Student: The target is a carbonic anhydrase/acetyltransferase isoleucine patch superfamily-like protein from Clostridium.

Target sequence: MIKGSEFKMKKIDKSCFIAKNVELIGEINIGYNTSIWDGVTIMSNTDTTIIGYNSNIQNDTIIYNDFGSPTIVGNDVTIGNNCAIHSCKINDNVLVEGNAVIKQGAEIGENTIVCAGSVIEKDNKIPSGVLCKGNPAKIVRKLTDKEIKSIKIVADHYIALADIYK

Starting minibinder: MKKEEILKYVDEIFLVIVRAEINGIDDDSIKKVKDIVKDFDPDDINDLRRFFKIIYAKAFDPEDKKDFKELLEKLLELVQK

Predicted structure:
């Protein structure tokens, strides 16, 4: 029995790595090779959280939702340390750097980097392929192909790192 | 040093290497790695290299593996005194 947490209805692929200090509450679906690291809390008692495959949720990040407003995290997504992820959609191959806040209703387009400490405002739609930064976050520029490739490389790194911990 | 401690530093150094692959090695990269490894003994450095070798062999294609290995060794060379 996981200390301090309760699993209600969860569909977590057996290939996933879930650190021992993780708290998972409510309806949560997690795809294969995804890793959830120490101190993460996912609170889905009011709606569903869906996390795709090959993704990683790093230390102390909090994911939560409001009634009627699910949280959807795509494939090959990295969410850095100490982020707050709230009833939003994060598309595939996105890197959310540490200490970022993504507010309710926000949508992050694929192949995008959200810089450390950024705040994505409620209902803001960030296009694909950009670097955004700030509080409130603004689009700074388009990403290069090398930067887009690096997002996948970071996601792959966490798959390999998780296998060492298993 | 315990496995879990070394692996946290592997993670931190990996992110420095990704940035260096994109932008080249800069003073900030050197400082970050130096701060991480300043209290490492030779066995800690060897363990660090071993974990990177395991991760690279498992996760990356040959071209990326070569680039990341070269960047790691260059950073370690620049910070070792």
């Amino acid at each position: 029995m996981i200390k301090g947490s309760e699993f209600k209805m969860k569909k977590i692929d057996k290939s996933c790595f879930i650190a021992k200090n993780v708290e998972l509450i409510g309806e949560i679906n997690i795809g294969y090779n995804t890793s959830i690291w120490d101190g993460v809390t996912i609170m889905s008692n009011t709606d569903t959280t869906i996390i795709g495959y090959n993704s990683n949720i790093q230390n102390d990040t909090i994911i939560y939702n409001d009634f009627g407003s699910p949280t959807i995290v795509g494939n090959d997504v990295t969410i850095g340390n100490n982020c707050a992820i709230h009833s939003c959609k994060i598309n595939d191959n996105v890197l959310v750097e540490g200490n970022a806040v993504i507010k309710q209703g926000a949508e992050i387009g694929e192949n995008t980097i959200v810089c450390a400490g950024s705040v994505i405002e409620k209902d803001n739609k960030i296009p694909s392929g950009v670097l955004c930064k700030g509080n409130p976050a603004k689009i700074v520029r388009k990403l290069t192909d090398k930067e887009i490739k690096s997002i996948k490389i970071v996601a792959d790194h966490y798959i390999a790192l998780a296998d060492i911990y298993k | 040093m315990k496995k879990e401690e070394i692996l946290k530093y592997v993670d931190e150094i990996f992110l420095v290497i990704v940035r260096a692959e994109i932008n080249g090695i800069d003073d900030d990269s050197i400082k970050k790695v130096k701060d991480i490894v300043k209290d490492f003994d030779p066995d800690d450095i060897n363990d660090l290299r071993r974990f990177f070798k395991i991760i690279y062999a498992k996760a990356f294609d040959p071209e990326d593996k070569k680039d990341f290995k070269e960047l790691l060794e260059k950073l370690l060379e620049l910070v070792q005194k």

Tutor: Every structure and every effect on binding here is computed, not measured.

Student: The first candidate carries the substitutions I22L and K58Q. Binder I22 rests against target K146, E147 and S150, while K58 forms a salt bridge with target D163. What happens?

Tutor: The pair is predicted to diminish binding, so the starting design remains our reference, the best so far. No reliable pose emerges, though losing the salt bridge may contribute.

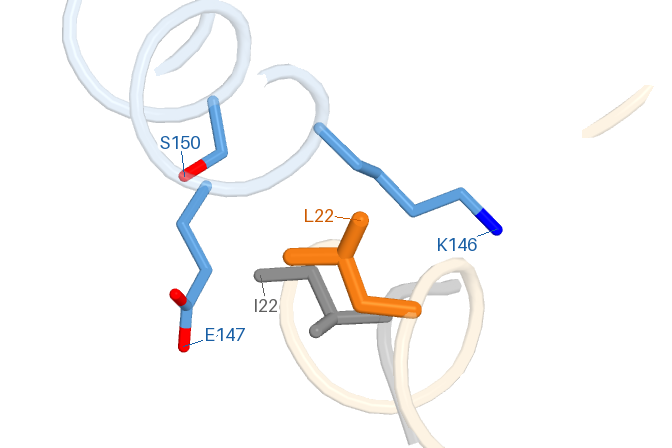
I22L, overlaid on the earlier pose, with the old side chain gray, the new one orange and target K146, E147 and S150 blue. These views use one predicted model apiece and draw its polar contacts as dashes; the discussion ignores those that don't recur across predictions.

Student: What about L7E and L15V? These helix 1 leucines touch target L161, I164 and Y165, and target V154, respectively.

Tutor: The modelled interface deteriorates. The binder's placement is uncertain, but burying glutamate among hydrophobic residues is probably costly.

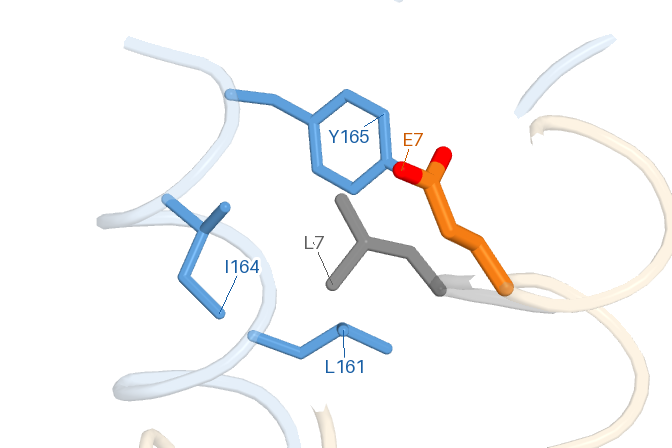
L7E beside target L161, I164 and Y165.

Student: And E21D with I54Q? E21 touches target K146 and makes a backbone hydrogen bond with it; I54 meets target I164.

Tutor: This is predicted to boost binding greatly and becomes the reference. D21 keeps the hydrogen bond and adds a salt bridge to K146, which binder I22 stops touching. Q54 only grazes I164. The shorter acid may position its charge better, though neither substitution is tested alone.

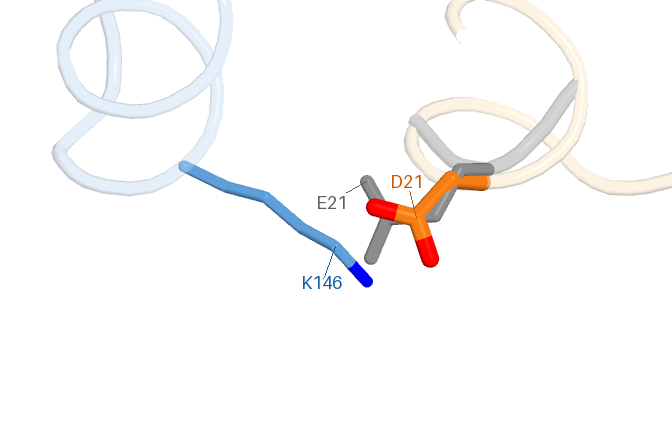
E21D beside target K146.

Student: Next are F60L and V79T. F60, in a loop, touches target I153; V79 has no lasting target contact.

Tutor: The modelled interface improves, and both carry forward. L60 still meets I153, and binder D61 gains a salt bridge to target K149, while binder F14 loses target V154. Perhaps the smaller leucine lets the loop settle closer.

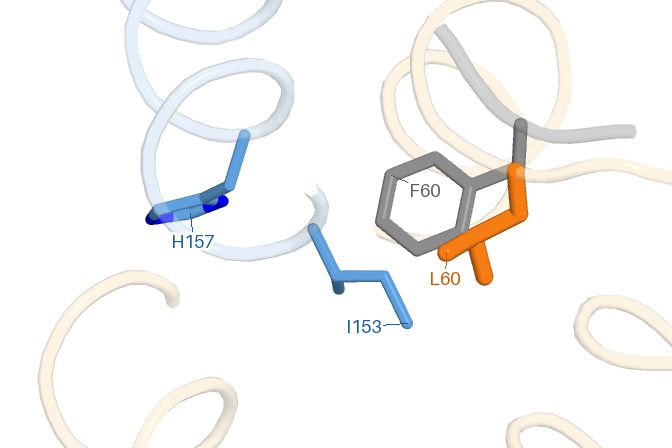
F60L near target I153 and H157.

Student: How about L7I and F68Y? L7 lies against target L161, I164 and Y165, and F68, in helix 4, against target I153.

Tutor: Predicted binding diminishes. Both new residues keep the same partners, so the contacts don't explain why.

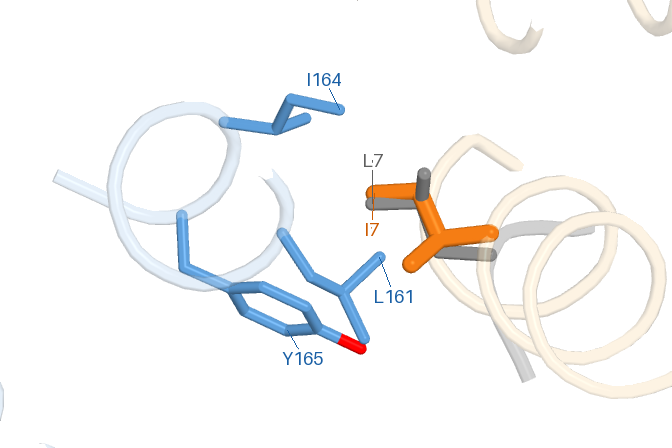
L7I beside target L161, I164 and Y165.

Student: What of F14L and K58V? F14, in helix 1, touches target I153 and H157; K58, in helix 3, touches target A160 and pairs with D163.

Tutor: The modelled interface deteriorates sharply, leaving no dependable pose. Valine cannot form the salt bridge and leucine offers less surface than phenylalanine; either could matter.

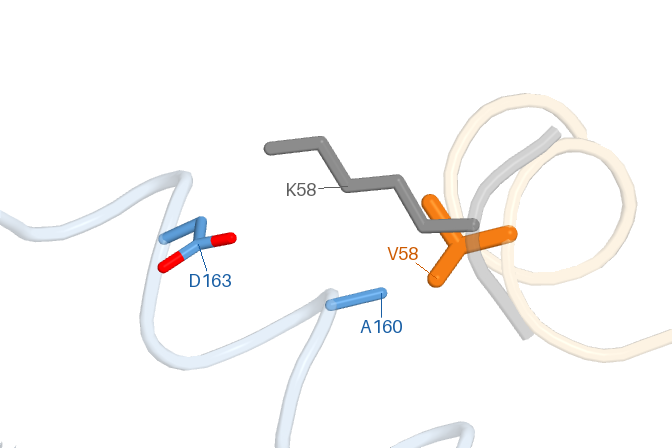
K58V near target A160 and D163.

Student: And K3V with F68H? K3 lies against target I164 and hydrogen bonds to its backbone, while F68 meets target I153.

Tutor: Together they are predicted to diminish binding greatly. V3 has no steady partner and H68 only brushes I153. Binder F14 and I22 pick up target V154 and S150, respectively, apparently too little compensation.

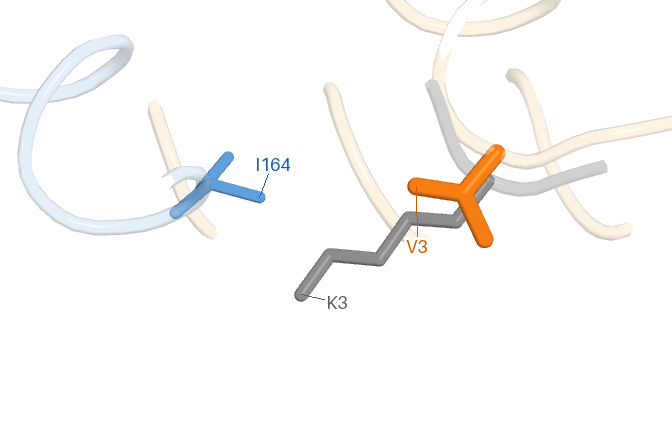
K3V near target I164.

Student: This candidate has E4I and F14Y. E4 skims target Y165, and F14 sits against target I153 and H157.

Tutor: The modelled interface deteriorates badly. In a shifted pose, I4 meets target L161 and Y165, Y14 moves to target S150 and V154, and binder K8 reaches target W37. Binder K3 and L7 both lose target I164, which may outweigh those gains.

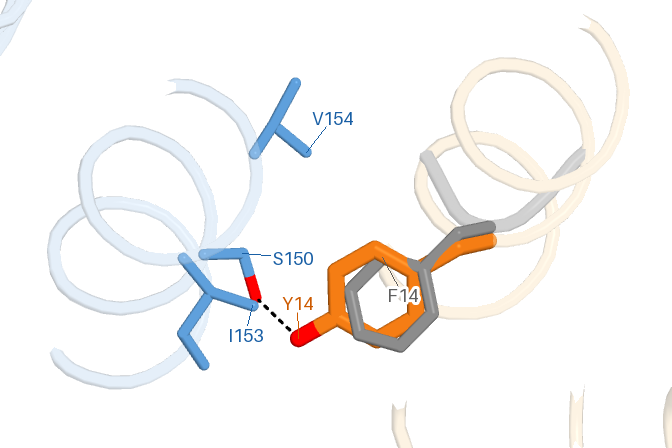
F14Y near target S150, I153 and V154, with the old binder overlaid on the new pose.

Student: What about D11F with F14L? D11 hydrogen bonds to target H157 and Y158 and touches L161, next to F14's site on I153 and H157.

Tutor: Predicted binding diminishes steeply. The binder shifts: F11 reaches target Q58, T78, G80, L95 and Y158, and L14 meets Y158. Binder R19 pairs with target E97, but binder K3 and I55 leave target I164. The aspartate's hydrogen bonds may help hold the original alignment.

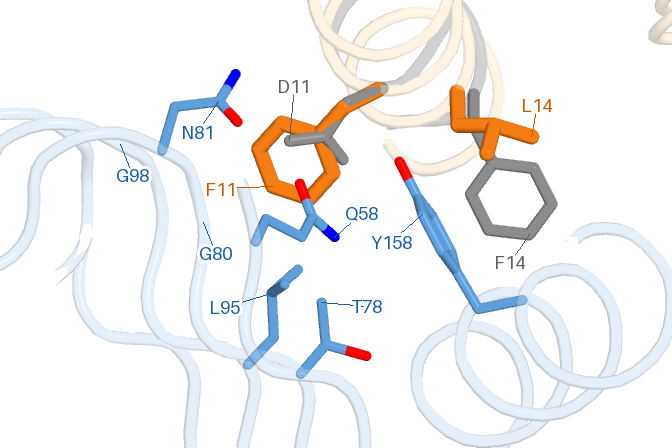
D11F and F14L near target Q58, T78, G80, L95 and Y158, with the old binder overlaid on the new pose.

Student: And K3Q with L60M? K3 holds target I164 through packing and a hydrogen bond; L60 touches target I153.

Tutor: The modelled interface deteriorates greatly. Each replacement only grazes its partner, and target V154 trades binder L15 for F14. Like valine, glutamine misses the bond to I164's backbone, suggesting that lysine's reach matters.

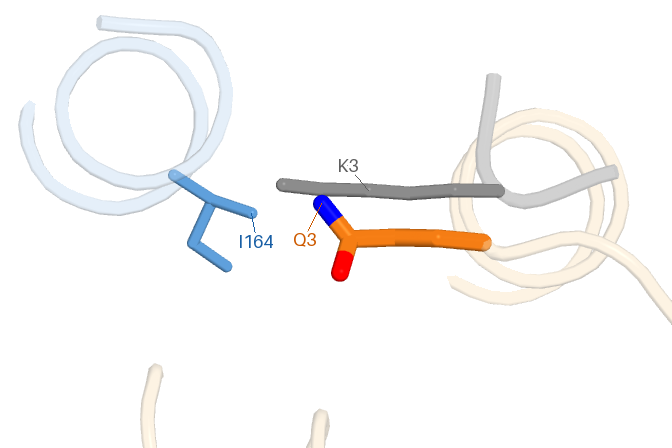
K3Q beside target I164.

Student: Next come D21L and A59G. D21 has its salt bridge and hydrogen bond to target K146; A59 touches target D156.

Tutor: They are predicted to diminish binding substantially. L21 merely brushes target K146 and I153, G59 scarcely reaches D156, and helix 1 loses some packing on target L161 and I164. Removing the charge probably hurts, and glycine may loosen helix 3.

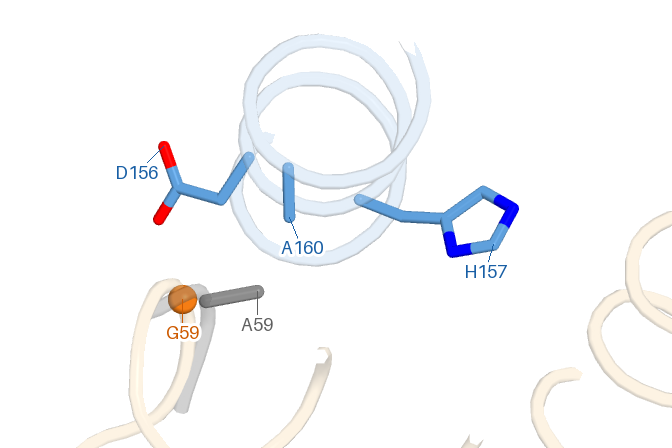
A59G near target D156, H157 and A160.

Student: What happens with F14H and F51T? F14 contacts target I153 and H157, and F51, in helix 3, contacts target I164.

Tutor: The modelled interface deteriorates severely, with no trustworthy pose. Both replacements are smaller and more polar, so they probably cover the target's isoleucines poorly.

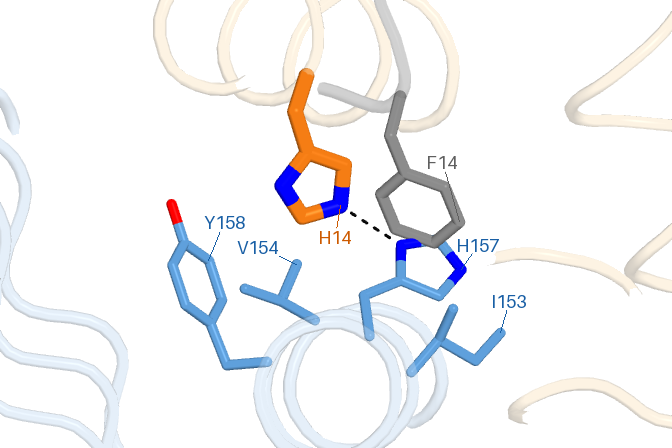
F14H near target I153, V154, H157 and Y158.

Student: And E4R with F14L? E4 hardly reaches target Y165, while F14 spans target I153 and H157.

Tutor: Predicted binding diminishes greatly. R4 stays marginal, L14 keeps only H157, and binder K3 loses its hydrogen bond to target I164. Leucine may be too small here, although it never appears without another substitution.

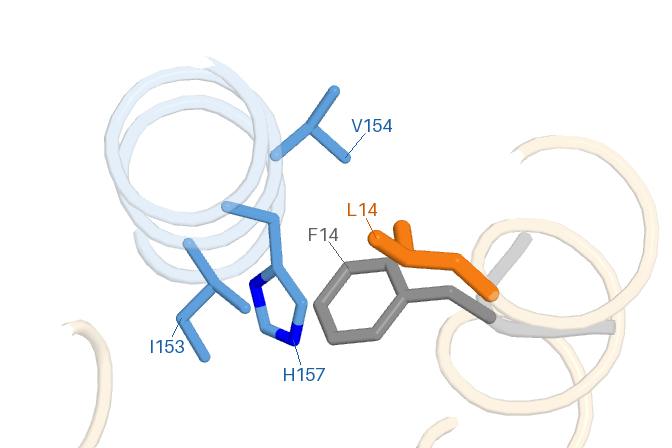
F14L near target I153, V154 and H157.

Student: How about F51P and D64L? F51 touches target I164; D64, in helix 4, forms a salt bridge with target K149.

Tutor: The modelled interface deteriorates sharply. P51 barely reaches I164. L64 meets target I153, but binder L60 loses that contact, and both salt bridges to K149 disappear. Those losses plausibly contribute, and proline may also distort helix 3.

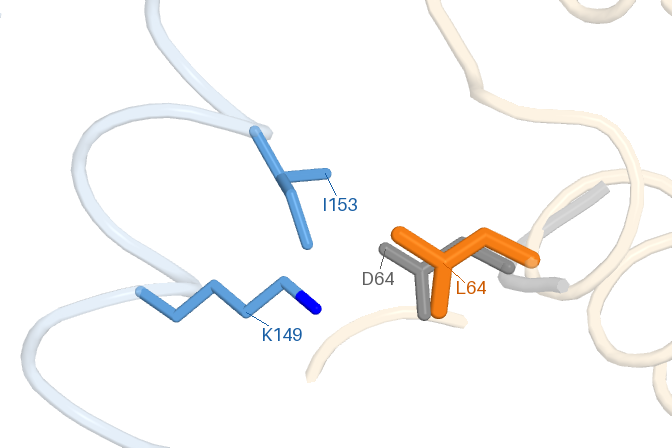
D64L near target K149 and I153.

Student: What of L7I with Q54W? L7 touches target L161, I164 and Y165, and in this reference Q54 rests against I164.

Tutor: This candidate is predicted to diminish binding greatly. W54 spreads over target A160, D163 and I164, while I7 loses L161. Both candidates containing L7I fall behind, hinting that leucine's shape fits better, but tryptophan's bulk could also interfere.

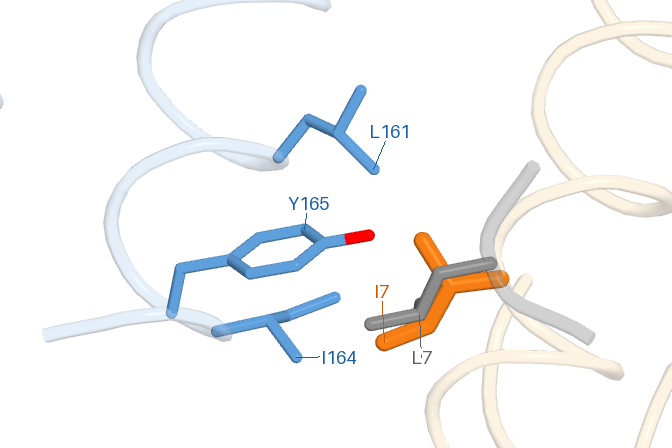
L7I near target L161, I164 and Y165.

Student: And K31E with F51Y? K31, in helix 2, has no steady target contact; F51 meets target I164.

Tutor: The modelled interface improves, making this the reference. Y51 still touches I164 and E31 finds no lasting partner, so the contacts leave the gain unexplained.

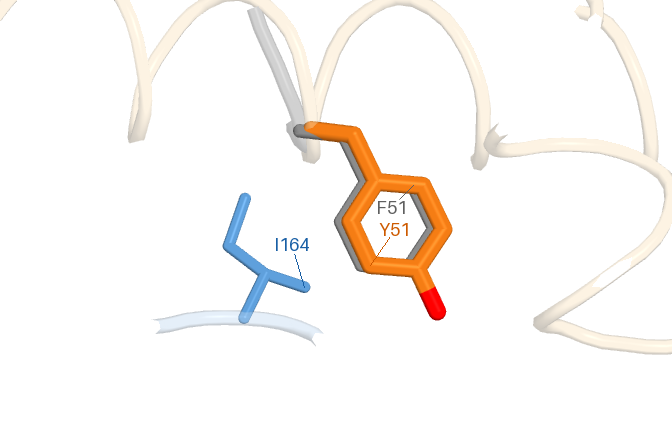
F51Y beside target I164.

Student: What about K8E and D21V? K8 brushes target Y165, and D21 pairs with target K146.

Tutor: Predicted binding diminishes steeply. E8 has no stable contact, and V21 only grazes K146, losing both the salt bridge and the hydrogen bond. As with D21L, the missing acid is a likely cause.

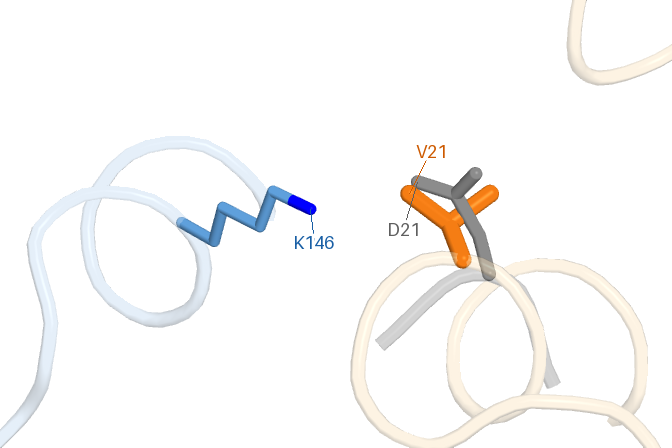
D21V beside target K146.

Student: Which design comes out best overall?

Tutor: The one carrying E21D, K31E, F51Y, I54Q, F60L and V79T. Together these are predicted to boost binding greatly over the start, with a confidently modelled interface.

Final sequence: MKKEEILKYVDEIFLVIVRADINGIDDDSIEKVKDIVKDFDPDDINDLRRYFKQIYAKALDPEDKKDFKELLEKLLELTQK

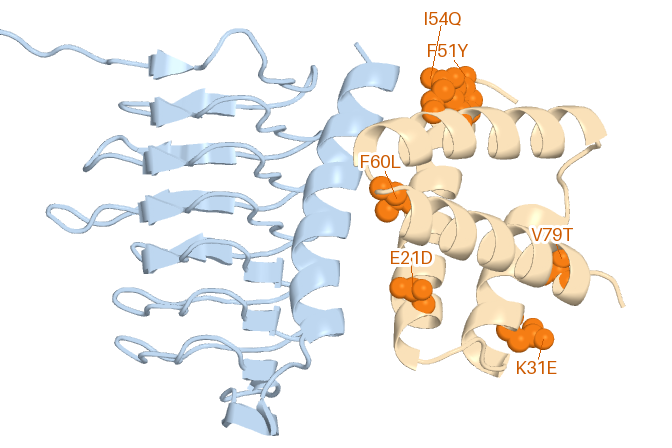
The final complex, with the target pale blue, the binder pale orange and side chains that differ from the start as orange spheres.

Student: So what does this target want from a binder?

Tutor: The predictions favor hydrophobic cover along the target's C-terminal helix: binder L7 against target L161, I164 and Y165; binder Y51 and I55 against I164; binder F14, L60 and F68 around I153; and binder L15 and V18 on V154.

They also favor specific polar partners: binder D21 for target K146, D61 and D64 for target K149, K58 for target D163, D11 for target H157 and Y158, and K3 for the backbone of target I164.

Substitutions come in pairs, so individual roles remain inferences. Still, the predictions argue against replacing binder K3, L7 or F14, trading paired charges for hydrophobic side chains, or putting proline or glycine in helix 3. Nor do they reward new contacts that come at the cost of the grip on target I164.